The binder covers a patch of Peptidase E from a Flavobacteriaceae bacterium, where strands bearing hydrophobic side chains lie between loops and a short acidic helical stretch. It is a helical minibinder of 68 residues. All structures here are computed, and each change in binding is a prediction drawn from a variant's modelled interface rather than a measurement.

Target sequence: MMYKINVFFISTGFVLWTLMNFSQTRALTQSQVHKFYVSTANIEFNPSTNNLEIIQRIFTDDIENLLRARYGAQIKLGAVNEAEENAELIKRYVLNQWTIKNNNQDLVLNYLGHQYDIDQVKIFIEVPINGSLAELFFENKTLFDLTSDQQNILHVKVGDERKSLLLFSENPNGVLNFN

Starting binder: SREREIRRELERYAIQVEFRTDDPLVVEIIAAIRAGPSAEELRERLRRAVAESGSSYLRELAALAEQL

Modelled complex:
Amino acid sequence: MMYKINVFFISTGFVLWTLMNFSQTRALTQSQVHKFYVSTANIEFNPSTNNLEIIQRIFTDDIENLLRARYGAQIKLGAVNEAEENAELIKRYVLNQWTIKNNNQDLVLNYLGHQYDIDQVKIFIEVPINGSLAELFFENKTLFDLTSDQQNILHVKVGDERKSLLLFSENPNGVLNFN
Amino acid sequence: SREREIRRELERYAIQVEFRTDDPLVVEIIAAIRAGPSAEELRERLRRAVAESGSSYLRELAALAEQL
Repeated sequence: MMYKINVFFISTGFVLWTLMNFSQTRALTQSQVHKFYVSTANIEFNPSTNNLEIIQRIFTDDIENLLRARYGAQIKLGAVNEAEENAELIKRYVLNQWTIKNNNQDLVLNYLGHQYDIDQVKIFIEVPINGSLAELFFENKTLFDLTSDQQNILHVKVGDERKSLLLFSENPNGVLNFN
Repeated sequence: SREREIRRELERYAIQVEFRTDDPLVVEIIAAIRAGPSAEELRERLRRAVAESGSSYLRELAALAEQL
């Protein structure tokens, strides 16, 4: 009886079984909740029109989740047969999150529309400047009502000057000075 | 899909990183992520970048890419 051969085969089989089971124990738990809640807004002053021009980028699934929580689970953004009322819901929500002032005077925000771009929705807003642009106040509360982890990054360009703000629920506004 | 979700999380983090640094290697890697490379190409680029730099941003991006 080949007693040494049996011991070898048993040891080999156990190692192979262990390696196969170890390779199958990959962690499968991924949160449906995002680790990174973020939006951007690029804001540029156009001296030819005397307007701020805003392109705000919001992750489509984040604003969809907010609108579904607020207005109904049937809401689906960016689908081929997207409901026409979604445009008004997006407009109303987004405009309510902004406050913009120049020299402590409220500015009027003109909503121009939205466009889907891969996984983001782009929001186009035009803001006429009253008087001379100098001290700009920005408040942007977009998606703070979805999660306290939301961060809103504003990039503001006036002439050759570029300045940025990081806004979050505990600090939803900021002031930028341009000379 | 899981790959699409991980690529979305890479973009979410890249947006935050662009705000916090202008490190040329980090900027180059973020541009590469947005170009839509294969999962293996992206993982290999990030492993090389982490070996080249001590950036915590590159380590976090690499950790996400390893889940592809």

Substitutions are always in the binder. Each round is made from, and compared with, the reference: the best design up to that point.

## Round 1: Q16I and G36Q

With Q16I and G36Q, the binder is predicted to bind more strongly. Binder position 16, in helix 1, lies against target F36 and V38 both before and after, and isoleucine plausibly suits these nonpolar neighbours better than glutamine does. In a binder loop, G36 has no lasting contact, while Q36 grazes target I118. Binder E9 loses a hydrogen bond to the backbone of target K35. Neither substitution can be credited alone, and both enter the reference.

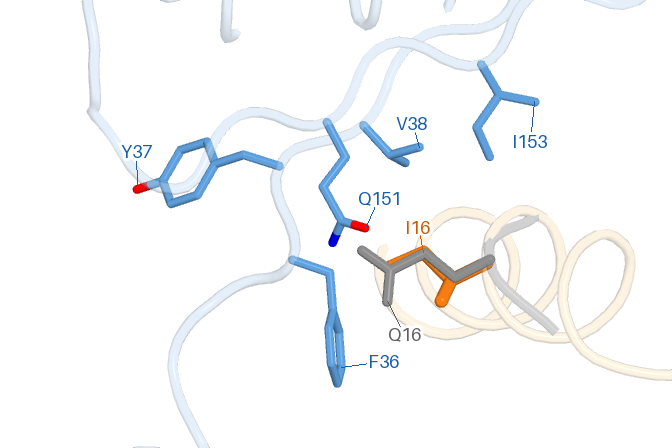
Q16I near target F36, V38 and I153, with the old side chain gray, the new one orange and target residues blue. Each close-up shows one of several predicted models, with close polar atoms joined by dashes; some don't hold up in repeat predictions, and the text doesn't count them.

## Round 2: V27R and L61F

V27R and L61F render the binder more potent in the prediction. Neither position, in helices 2 and 4 respectively, holds a contact with the target before or after. Elsewhere, binder E9 gains hydrogen bonds to the backbone of target K35 and F36, and binder E60 settles against F36. The effect may be indirect, through how the helices sit together. Both substitutions are carried forward.

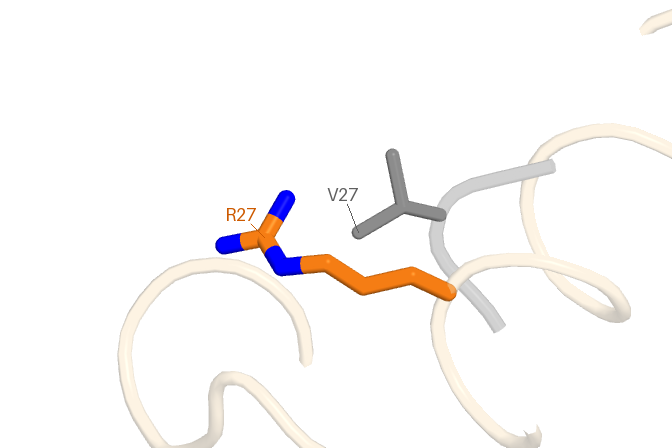
V27R, with no target residue near enough to draw.

## Round 3: E11L and R20A

Versus the reference, the variant with E11L and R20A is expected to bind far worse. In helix 1, L11 rests on target F59, which E11 only brushes, but A20 cannot make the hydrogen bond from R20 to target Q151. The binder also moves on the target. Losing that polar anchor may outweigh the added hydrophobic contact, though the two effects are not separated. The reference stays.

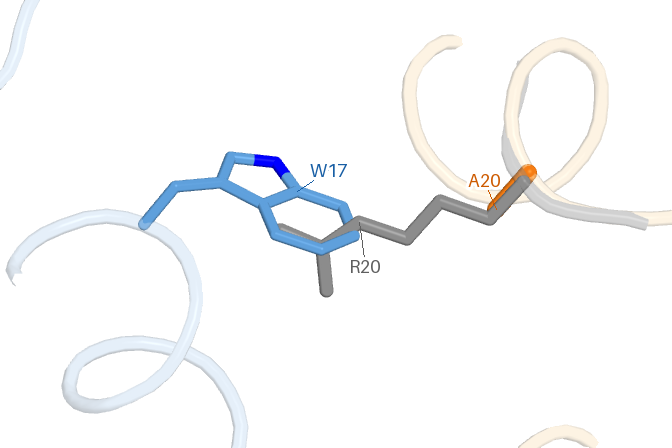
R20A near target W17, with the old binder laid onto the new pose.

## Round 4: E5R and E9K

If E5R and E9K are made, predicted binding is poorer. Both lie in helix 1. R5 gives up the faint contact of E5 with target S31. K9 still leans on target H34, but lacks the hydrogen bonds from E9 to H34 and the backbone of K35 and F36. Binder R12 leaves H34 and ends up near the like charge of target K35, while the binder's R20 and E60 lose their bonds to Q151 and K35. Added positive charge probably suits this lysine-bearing loop poorly, and the pair is dropped.

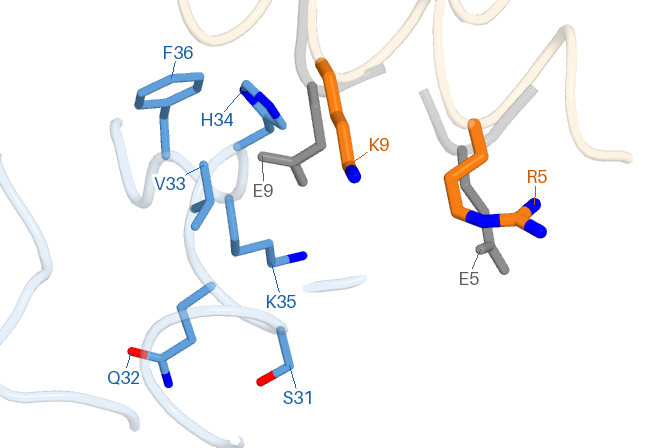
E9K and E5R beside the target stretch from S31 to F36.

## Round 5: E9Q and Y13I

Edited by E9Q and Y13I, the binder is predicted to bind much less strongly. Q9 only skims target H34 and F36, without the glutamate's hydrogen bonds. I13, one helical turn along, keeps the tyrosine's contact with F36. The binder repositions, again losing the contacts of its R12 with H34, R20 with Q151 and E60 with K35. Since both lysine and glutamine lose the hydrogen bonds at position 9, the loop seems to favor a carboxylate, although neither is tested alone. Neither substitution is kept.

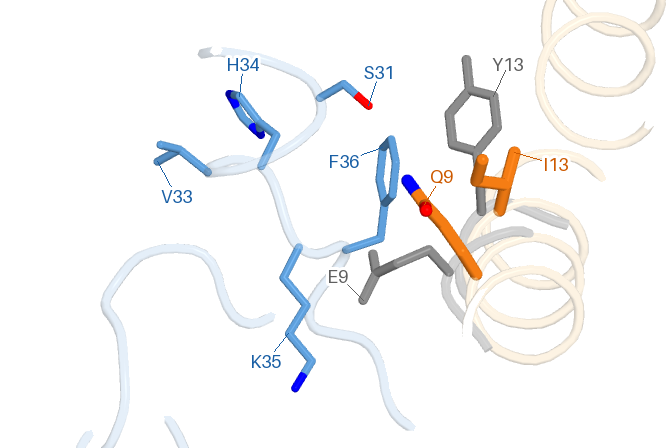
E9Q and Y13I near target H34, K35 and F36.

## Round 6: R12Y

R12Y renders the binder far less potent in the model. In the reference, R12 of helix 1 lies against target H34, F36 and F59, hydrogen-bonds to the F36 backbone, and forms salt bridges with D61 and D62. With tyrosine, the binder cannot be placed reliably. A neutral, rigid ring presumably cannot replace a flexible side chain that passes the aromatics and delivers a positive charge to the aspartates. R12 stays.

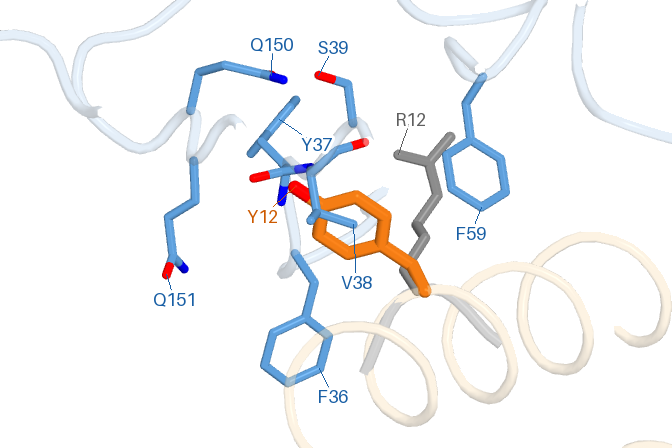
R12Y near target F36, V38 and F59, with the variant laid onto the earlier design's pose.

## Round 7: R12S

Against the reference, R12S is computed to bind worse. Serine still touches target F36 and F59, but loses the arginine's salt bridges, backbone hydrogen bond and H34 contact. As the binder slides, its R8 trades target D119 for D62, its E11 meets F59, and its R20 releases Q151. A small side chain may leave room for this partial compensation, which could explain a milder predicted loss than with tyrosine. The reference is unchanged.

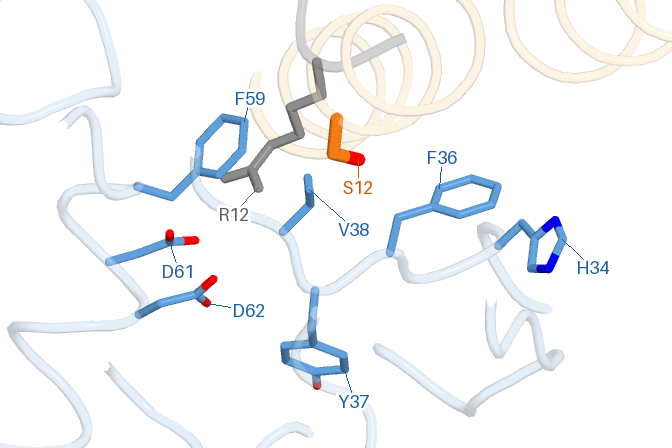
R12S among target F36, F59, D61 and D62.

## Round 8: R8K and Y13Q

If R8K and Y13Q are made, binding is likely to be far poorer. In helix 1 of the reference, R8 lies against target F59 and D119 and forms salt bridges with D61 and D119, while Y13 rests on F36. The variant has no dependable placement. Lysine keeps the charge but may span two aspartates less well, and glutamine removes an aromatic surface. Either could be responsible, and both are discarded.

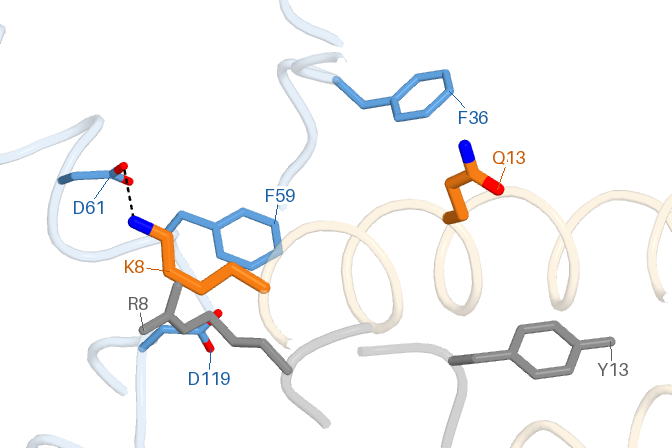
R8K and Y13Q with target F36, F59, D61 and D119.

## Round 9: R8A and Y13F

With R8A and Y13F, the binder is expected to bind much less strongly. A8 makes none of the arginine's contacts, and the binder relocates so that F13 meets target F124 instead of F36. Binder E9 loses its hydrogen bond to H34, R12 leaves H34, and R20 lets go of Q151. Removing two salt bridges seems a likelier cause than removing a hydroxyl, but the pair cannot settle this. The reference stands.

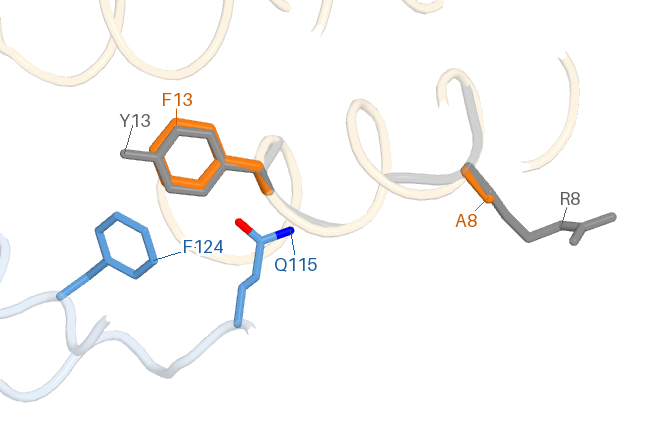
R8A and Y13F with target Q115 and F124, the old binder laid onto the new pose.

## Round 10: I16V and F19H

I16V and F19H render the binder far less potent by prediction. In helix 1 of the reference, I16 covers target F36 and V38, and F19 sits on I153, H155, S164 and L166. The variant's position is uncertain. Valine is shorter and histidine more polar, so both may weaken the cover over these largely nonpolar strands. Neither is retained.

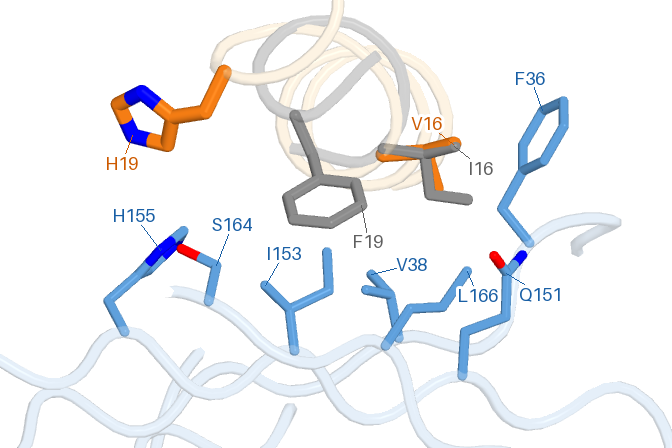
I16V and F19H near target F36, V38, I153 and L166, with the variant laid onto the earlier design's pose.

## Round 11: R8E and E60N

Versus the reference, the design with R8E and E60N is predicted to bind far worse, and has no trustworthy docked position. E8 would put negative charge where R8 pairs with target D61 and D119. In helix 4, E60 forms a salt bridge with target K35 and touches F36, and neutral asparagine cannot supply that bridge. Charge pairing probably suffers at both sites, and the pair is set aside.

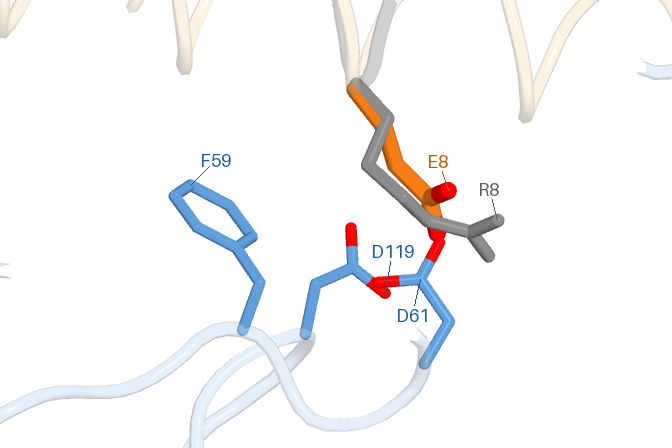
R8E near target F59, D61 and D119, with the variant laid onto the earlier design's pose.

## Round 12: R12N and I15V

If R12N and I15V are made, modelled binding is much poorer, and the binder's placement is unresolved. Like tyrosine and serine, asparagine lacks the charge R12 offers target D61 and D62. Binder I15, in helix 1, lies on target V38 and F59, which the shorter valine may reach less well. The earlier single substitutions suggest that losing R12 is costly by itself, leaving the valine's share unknown. The reference stays.

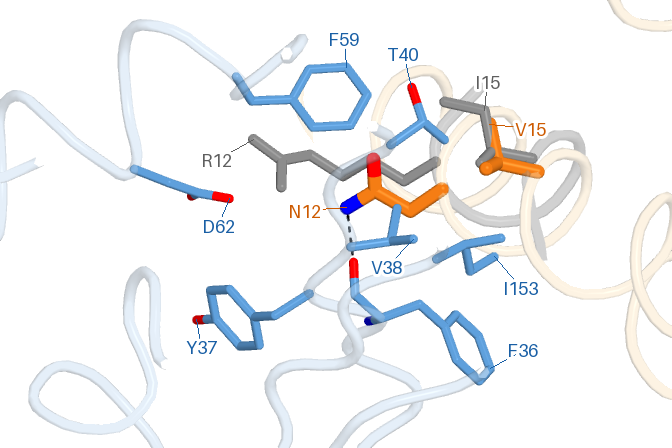
R12N and I15V near target F36, V38, F59 and D62.

## Round 13: E5Y and E60L

Edited by E5Y and E60L, the binder is computed to bind far less strongly. The model cannot seat it with confidence. Binder E5 has only marginal contact with target S31, so the old contacts say little about tyrosine there. Leucine at 60 might still touch target F36, but cannot pair with the charge of K35. Both are dropped.

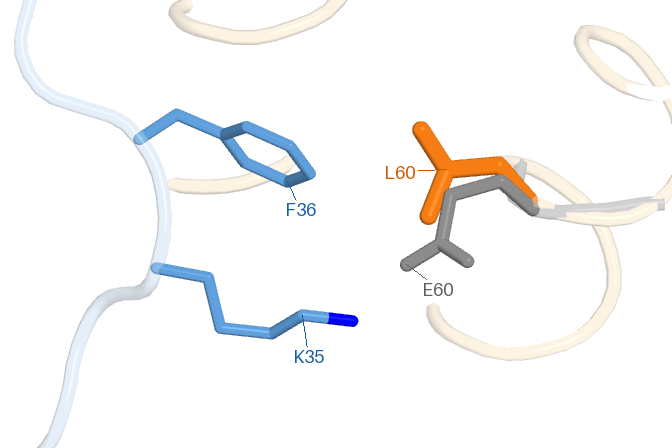
E60L beside target K35 and F36, with the variant laid onto the earlier design's pose.

## Round 14: I16M and E60M

I16M and E60M are predicted to render the binder much less potent, again without a reliable placement. Flexible methionine may fit target F36 and V38 less snugly than branched I16, and M60 forfeits the salt bridge to K35. All three neutral replacements of E60 accompany large predicted losses, which suggests that its charge matters, though each comes with a second substitution. Neither methionine is kept.

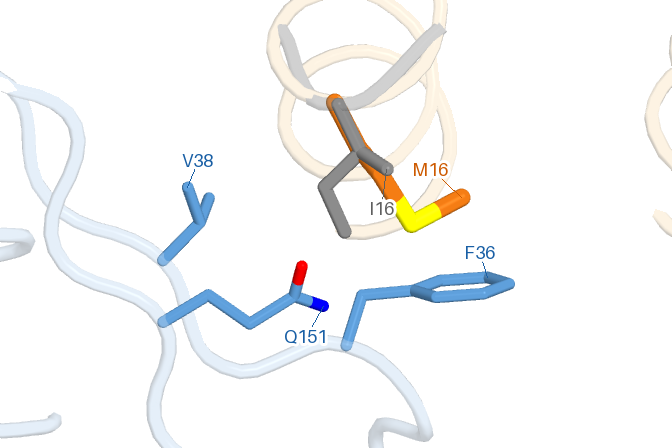
I16M near target F36, V38 and Q151, with the variant laid onto the earlier design's pose.

## Round 15: Q67E

Versus the reference, Q67E is expected to bind better. Position 67, in helix 4, has no persistent target contact as either residue. Elsewhere, binder E9 gains contact with target F36, and R12 with V38. The contacts do not show how the new charge brings this about. Q67E joins the reference.

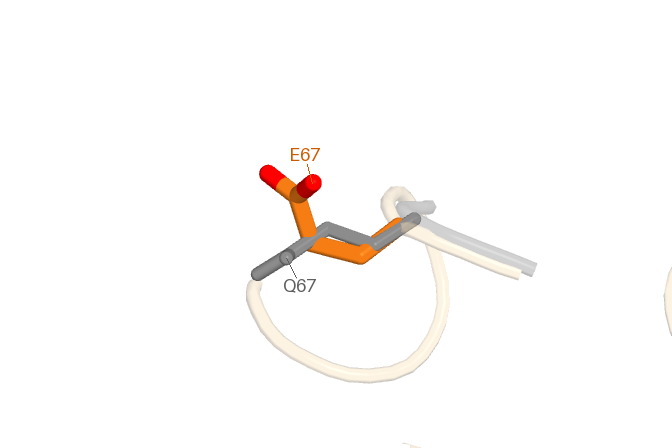
Q67E, with no target residue within drawing range.

## The resulting design

The best design carries Q16I, V27R, G36Q, L61F and Q67E. It has a confidently modelled interface and is predicted to bind far better than the start.

Final binder: SREREIRRELERYAIIVEFRTDDPLVREIIAAIRAQPSAEELRERLRRAVAESGSSYLREFAALAEEL

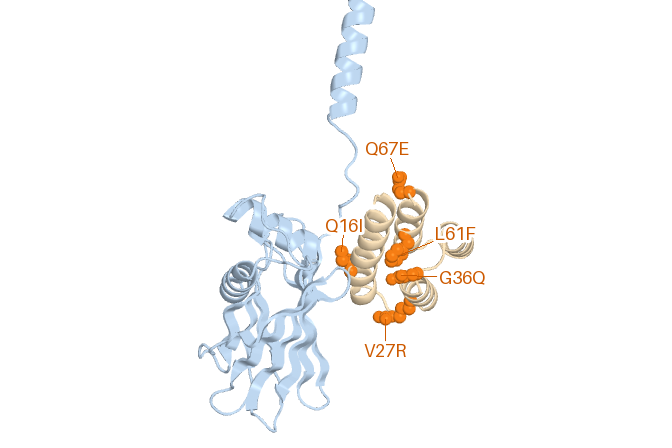
The whole final complex, with the target pale blue, the binder pale orange and side chains that differ from the start as orange spheres.

## What the target wants

The predictions favor an interface carried by binder helix 1, with charged anchors beside a hydrophobic strip. Arginine suits position 12, facing target D61 and D62, and position 8, facing D61 and D119. Glutamate suits position 9, which hydrogen-bonds to the target's H34–F36 loop, and position 60 in helix 4, which pairs with K35. Binder Y13, I15 and I16 supply aromatic and branched nonpolar cover for target F36, V38 and F59. Binder F19 covers I153, H155 and L166, and R20 provides a long hydrogen-bond donor for Q151.

The predictions disfavor neutralizing or reversing the anchors, adding positive charge near target K35, and making the hydrophobic strip smaller or more polar. Only the need for R12 rests on single substitutions, so the other preferences at the interface are inferred from pairs. Positions away from the target can also improve predicted binding, for reasons the contacts leave open.